Reading the interface of a minibinder for a SpoVT-AbrB protein

The starting design is an 86-residue minibinder that sits with its first two helices against strands and loops of its target, a SpoVT-AbrB domain-containing protein from Thermoprotei.

Target sequence: MSQPQSEGGKETPEQQKVDVSKLASIIPPASELRKKEKKLSEKRIRIRFDQSLNEPVARIPSALASMLDIKSDDTVEIVVAGRKKFLFKAVVFESTDENTVYIYPKEVEKNGVADNSIATLRKSQAKSGR

Starting design: SKRREEVMNKVLDILADQFPPEETDSIISKVMNGDYSEGTIKELERLAEKYKNDPKKYAIVRALIEGLKAPPKEAERIFEEFLKSR

In silico complex, binder last:
Amino acid sequence: MSQPQSEGGKETPEQQKVDVSKLASIIPPASELRKKEKKLSEKRIRIRFDQSLNEPVARIPSALASMLDIKSDDTVEIVVAGRKKFLFKAVVFESTDENTVYIYPKEVEKNGVADNSIATLRKSQAKSGR
Amino acid sequence: SKRREEVMNKVLDILADQFPPEETDSIISKVMNGDYSEGTIKELERLAEKYKNDPKKYAIVRALIEGLKAPPKEAERIFEEFLKSR
Repeated sequence: MSQPQSEGGKETPEQQKVDVSKLASIIPPASELRKKEKKLSEKRIRIRFDQSLNEPVARIPSALASMLDIKSDDTVEIVVAGRKKFLFKAVVFESTDENTVYIYPKEVEKNGVADNSIATLRKSQAKSGR
Repeated sequence: SKRREEVMNKVLDILADQFPPEETDSIISKVMNGDYSEGTIKELERLAEKYKNDPKKYAIVRALIEGLKAPPKEAERIFEEFLKSR
């Protein structure tokens, strides 16, 4: 059954509106207006392991890359809470799931990070290679 | 099915965006991998209680709890209604 817009007549604040971004006002997400793909400094993303990769690359959906101002060959950081950050060379690709990043698994697996987990992606100033 | 996982993942994306990573990353990863055990639900209930006075955060966590506890078709509807009501 499709949603009947039960909230339509009560666009109520039931779960709503992010209370004005008190934390986000420090690092605001793009969710506030979206009228111009504002650039984010980082975003929470899903990671999946891509066993076909043979070097430390992160395959990043084009929409996500655009949000973070990441171009192919840029260095990006993926941070998993409670673990260290990992560096990858970005490869931008077209994907229907704009919030999943596919990564070279070797170093990440050795550090106890599981396939199909949540992490933070950002563009890096650091050189890849660690 | 696949639709249920799609809508659940969108709710999880919202949870990840709105909560500190240290509070939620382990829980989110468990749910992404199909762990709907009593332990995972209890972690979510504690998170909901912590934010019971923050209507937005509470609603996100509550929708996830109720959807995870429901049969698949009902879970899909719960998640869809939450996503449309935002």

From the binder's first helix, Asp13 and Asp17 form salt bridges with target Arg46 and Lys43, respectively, while Ala16 rests against Arg44 and Ile118. From the second, Asp25 pairs with target Arg44, and Ile28, Ser29, Met32 and Asn33 line the target strand from Asn116 to Ile118. However believable, all structures and binding effects here are computed, not measured. Each design alters the parent, meaning the best design so far.

What does N9E, in the binder's first helix, do?

Prediction: The design is inferior by the score. Asn9 only grazes target Arg46. Glutamate might seem a natural partner for that arginine, but the variant has no reliable placement on the target.

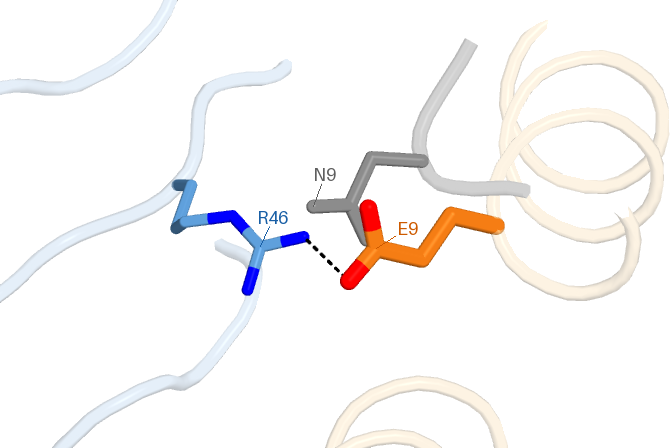
N9E near target Arg46, with the old side chain gray, the new one orange and the target blue. Throughout, dashed lines are the polar contacts of just the one model drawn; the discussion ignores those that don't recur across predictions.

How does F19G, in the loop after that helix, fare?

Prediction: Far superior by the score, this design becomes the parent. Neither phenylalanine nor glycine makes a lasting target contact here, but the binder shifts and its Asn9 settles against target Arg46. Glycine's flexibility may let the helices seat themselves better.

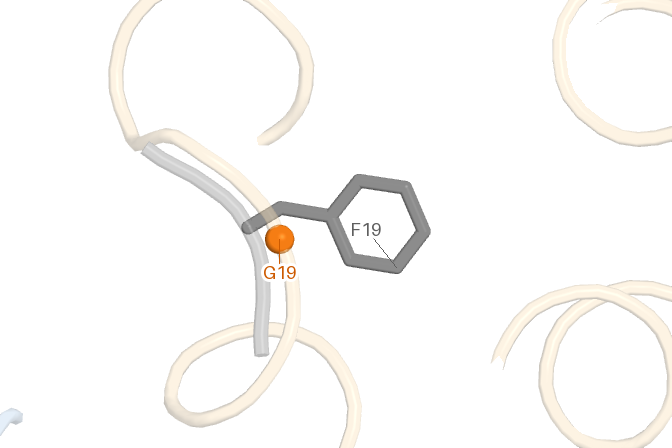
F19G, with no target residue close enough to draw.

What follows from M32Q in the binder's second helix?

Prediction: By the score, it is far inferior. Met32 lies against target Arg46, Asn116, Ser117 and Ile118, whereas glutamine touches Ser117 and hydrogen-bonds to the Ile118 backbone. The binder moves, gaining a hydrogen bond to target Arg44 but losing those to Asn99 and the Asn116 backbone. A polar amide seems a poor substitute for methionine's packing.

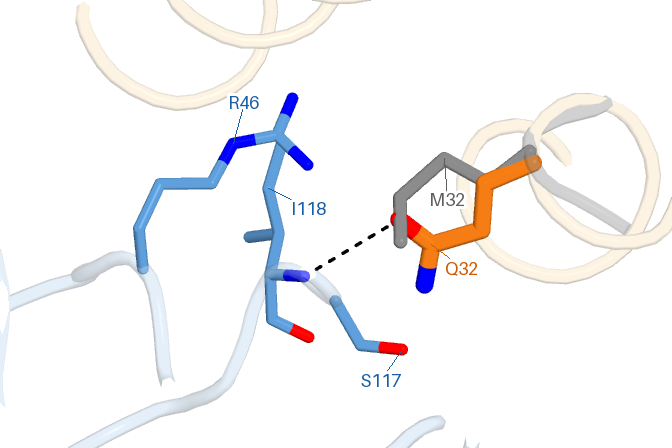
M32Q with target Arg46, Ser117 and Ile118, the old binder laid onto the new pose.

And S26P, in the same helix?

Prediction: This change is inferior by the score. Neither residue holds a contact with the target, so contacts do not explain the result. Proline lacks a backbone amide hydrogen and may disturb the helix.

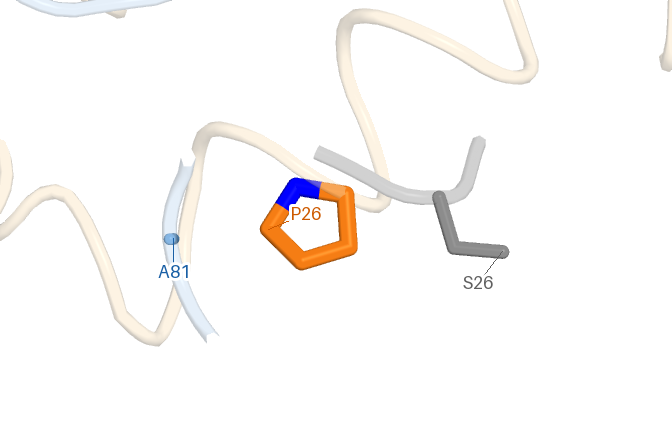
S26P near target Ala81.

What happens with D17Y in the binder's first helix?

Prediction: The result is far inferior by the score. Asp17 forms a salt bridge with target Lys43. Tyrosine replaces that charge with a bulky ring, and no dependable bound arrangement emerges.

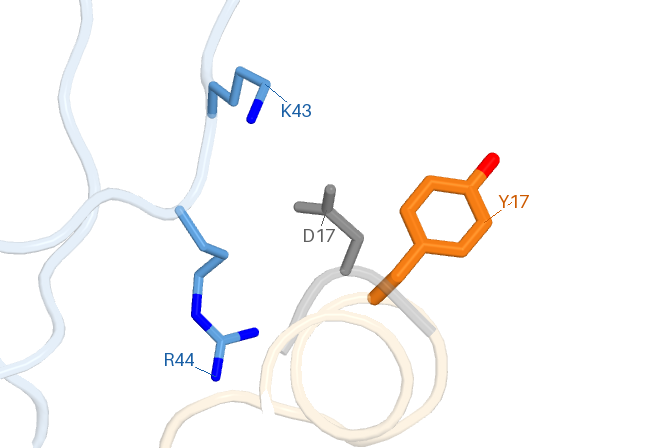
D17Y with target Lys43 and Arg44.

How does a smaller replacement, D17T, compare with the parent?

Prediction: It too is far inferior by the score, and its placement is uncertain. Neither replacement can form the salt bridge to target Lys43, which suggests that the charge matters in this parent.

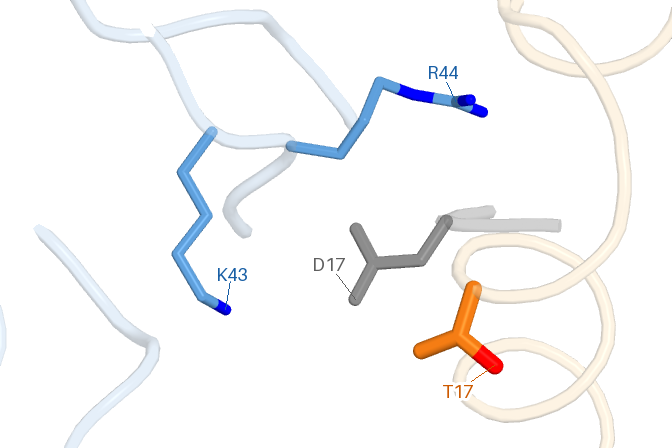
D17T with target Lys43 and Arg44.

What about N9D, earlier in that helix?

Prediction: The design is far inferior by the score. In this parent, Asn9 leans on target Arg46 and shares a backbone hydrogen bond with it. Aspartate has nearly the same shape, yet yields no trustworthy complex. Taken with N9E, this suggests that negative charge is unwelcome here.

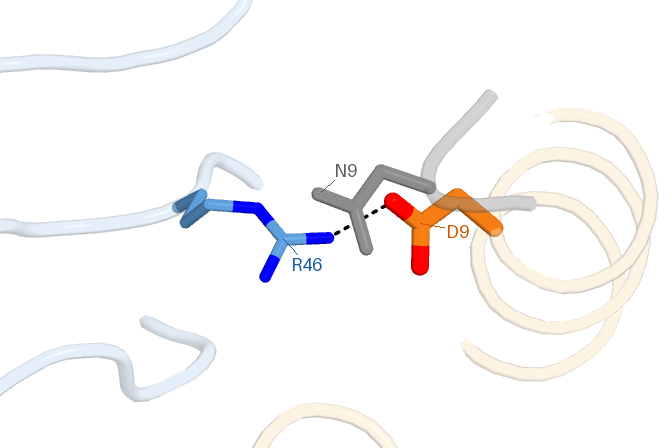
N9D beside target Arg46.

Where does N33Y, in the binder's second helix, lead?

Prediction: To a design far inferior by the score. Asn33 hydrogen-bonds to target Asn116, including its backbone, while the tyrosine variant cannot be placed with confidence. A compact amide probably fits this polar spot better than a large ring.

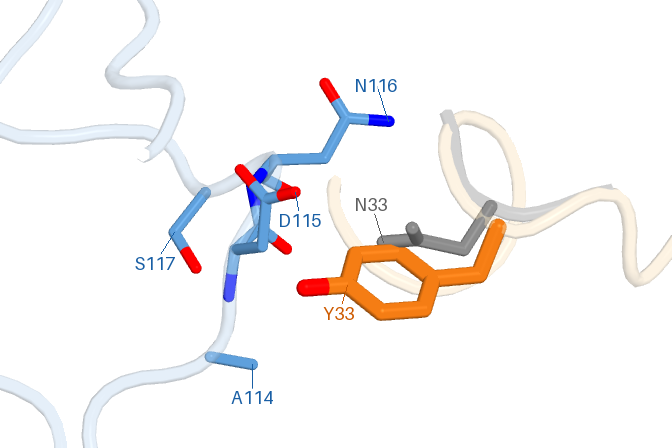
N33Y laid onto the parent's pose, with target Ala114, Asp115, Asn116 and Ser117.

What is the effect of D13W in the binder's first helix?

Prediction: It is superior by the score and joins F19G in the parent. Asp13 pairs with target Arg46 and hydrogen-bonds to Asn99; tryptophan instead spreads over Arg44, Ile45, Arg46, Asn99 and Ile118. Binder Ala16, Gly19 and Thr24 also gain hydrogen bonds to target Arg44. Arginine's long side chain offers a surface for a ring, and these gains apparently outweigh the losses, which include binder Asp17's salt bridge and Asn9's packing.

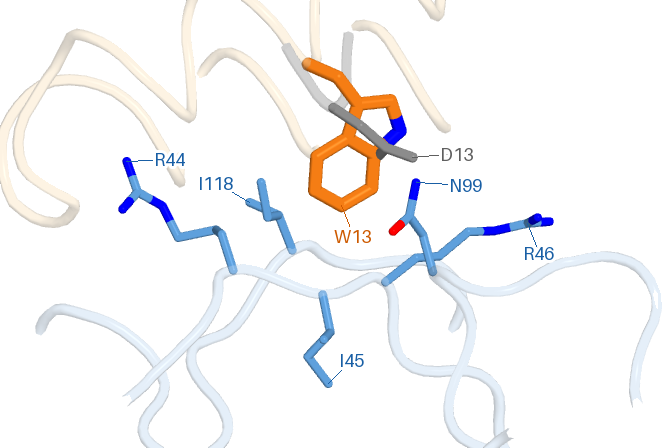
D13W with target Arg44, Ile45, Arg46, Asn99 and Ile118.

One helical turn along, what does A16Q do?

Prediction: By the score, the variant is far inferior. Binder Ala16 sits against target Arg44 and shares a backbone hydrogen bond with it. With glutamine there is no convincing docked position, perhaps because the side chain is too long and polar for the space.

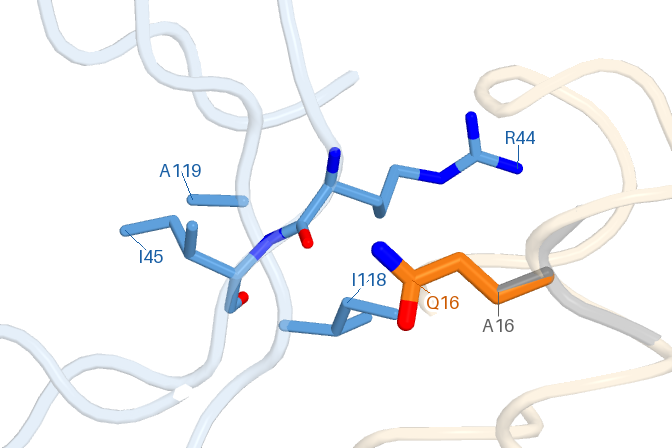
A16Q laid onto the parent's pose, with target Arg44, Ile45, Ile118 and Ala119.

What if the change is A16W?

Prediction: This is also far inferior by the score. Alanine's close contact with target Arg44 gives way to an uncertain placement. Tryptophan is largely nonpolar, so its bulk is the likelier problem.

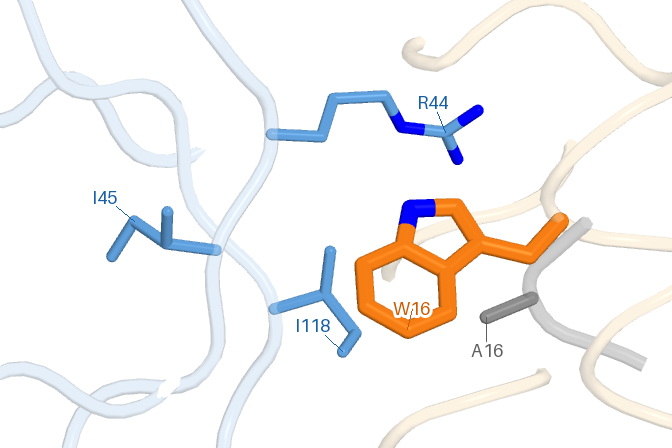
A16W with target Arg44, Ile45 and Ile118.

How does M32T fare in the binder's second helix?

Prediction: It is far inferior to the parent by the score. Met32 reaches both Arg46 and Asn116 on the target. Threonine touches only Asn116, and binder Asn33 loses its hydrogen bond to that residue's backbone. The branched side chain seems too short to span the site.

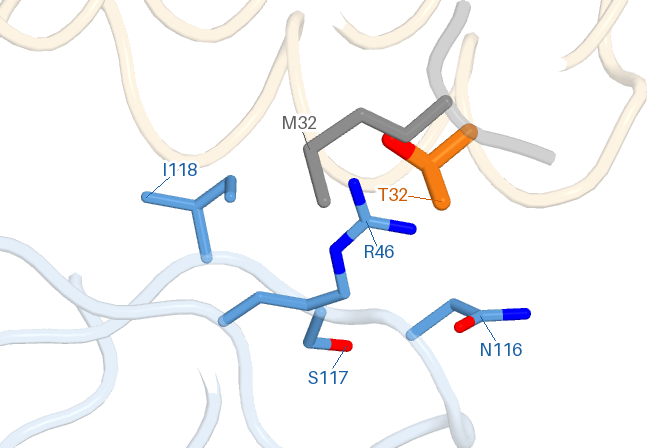
M32T with target Arg46, Asn116, Ser117 and Ile118.

Back in the first helix, what comes of A16V?

Prediction: The design is superior by the score, and the change is carried forward. Valine keeps alanine's packing and backbone hydrogen bond with target Arg44 and also reaches Ile118, as binder Met32 now does. A little extra hydrocarbon appears to fill a space that suits neither glutamine nor tryptophan.

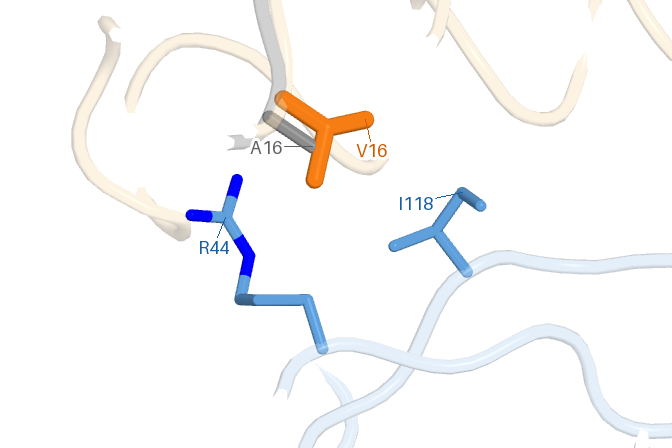
A16V with target Arg44 and Ile118.

What does D25Y do in the binder's second helix?

Prediction: The outcome is far inferior by the score. Asp25 forms a salt bridge with target Arg44 while touching Ile118, and the tyrosine variant finds no reliable seat. Lost charge, added bulk or both could be responsible.

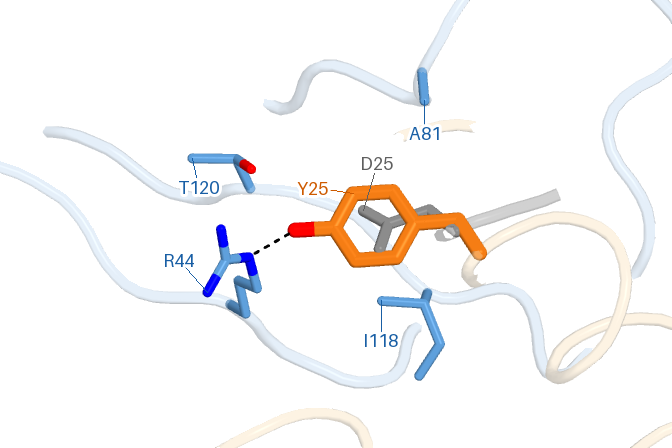
D25Y with target Arg44, Ala81, Ile118 and Thr120.

And P21W, near the start of that helix?

Prediction: By the score, it is far inferior. Tryptophan rests on target Arg44, as proline does. Binder Trp13 and Asn33 gain contacts, but Thr24 loses its hydrogen bond to that arginine. These mixed effects do not readily explain so large a drop; proline's rigidity may help set the start of the helix.

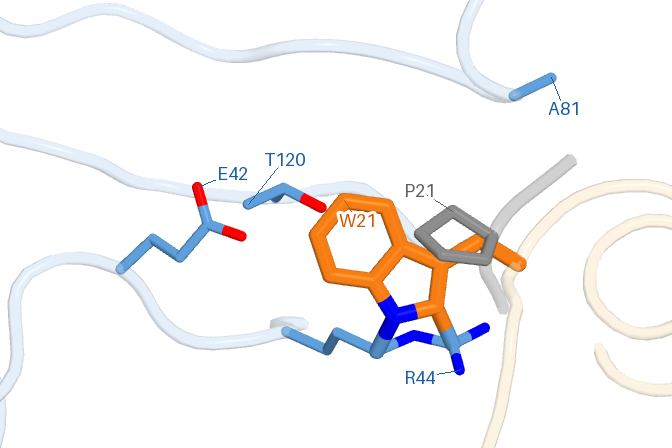
P21W with target Glu42, Arg44, Ala81 and Thr120.

Farther along the helix, how does M32Y compare?

Prediction: This design is far inferior by the score. Tyrosine keeps methionine's contacts with target Arg46 and Ile118 but lacks its packing and backbone hydrogen bond with Asn116, although binder Asn33 now leans on that residue. Considering glutamine and threonine too, the site seems to prefer a long, flexible, nonpolar chain.

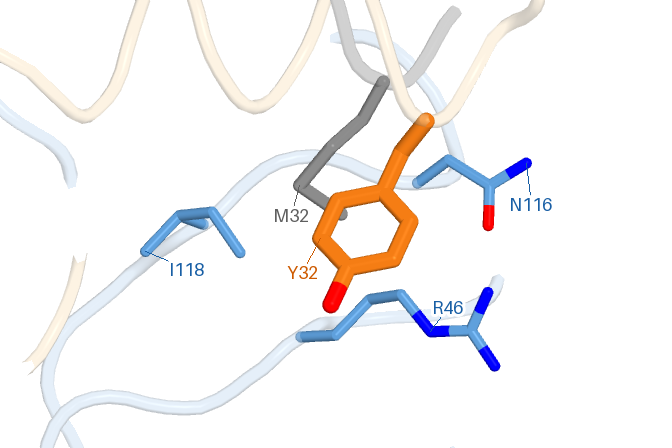
M32Y with target Arg46, Asn116 and Ile118.

The best design overall carries F19G, D13W and A16V. It is far superior to the start by the score, and its interface is predicted with confidence.

Final design: SKRREEVMNKVLWILVDQGPPEETDSIISKVMNGDYSEGTIKELERLAEKYKNDPKKYAIVRALIEGLKAPPKEAERIFEEFLKSR

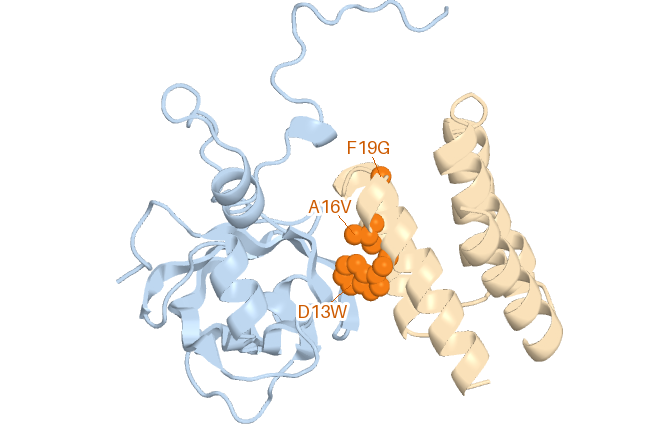
The whole final complex, with the target pale blue, the binder pale orange and the side chains that differ from the start as orange spheres.

What, then, does this target want from a binder? The predictions favor nonpolar cover over target Arg44, Arg46 and Ile118: a broad tryptophan at binder position 13, a compact valine at 16 and a flexible methionine at 32, with Ile28 alongside. They also favor glycine in the loop at 19 and proline at 21. Around this patch, binder Asp25 supplies a negative charge for target Arg44, Thr24 hydrogen-bonds to the same arginine, and the small polar Ser29 and Asn33 hydrogen-bond to the target's backbone.

In the binder, the predictions disfavor long or bulky side chains at 16, large rings at 21, 25, 32 and 33, polar replacements at 32, and proline at 26. Acids at 9 and the loss of Asp17 also weaken predicted binding before Trp13 is present, though neither position keeps a steady contact in the final interface.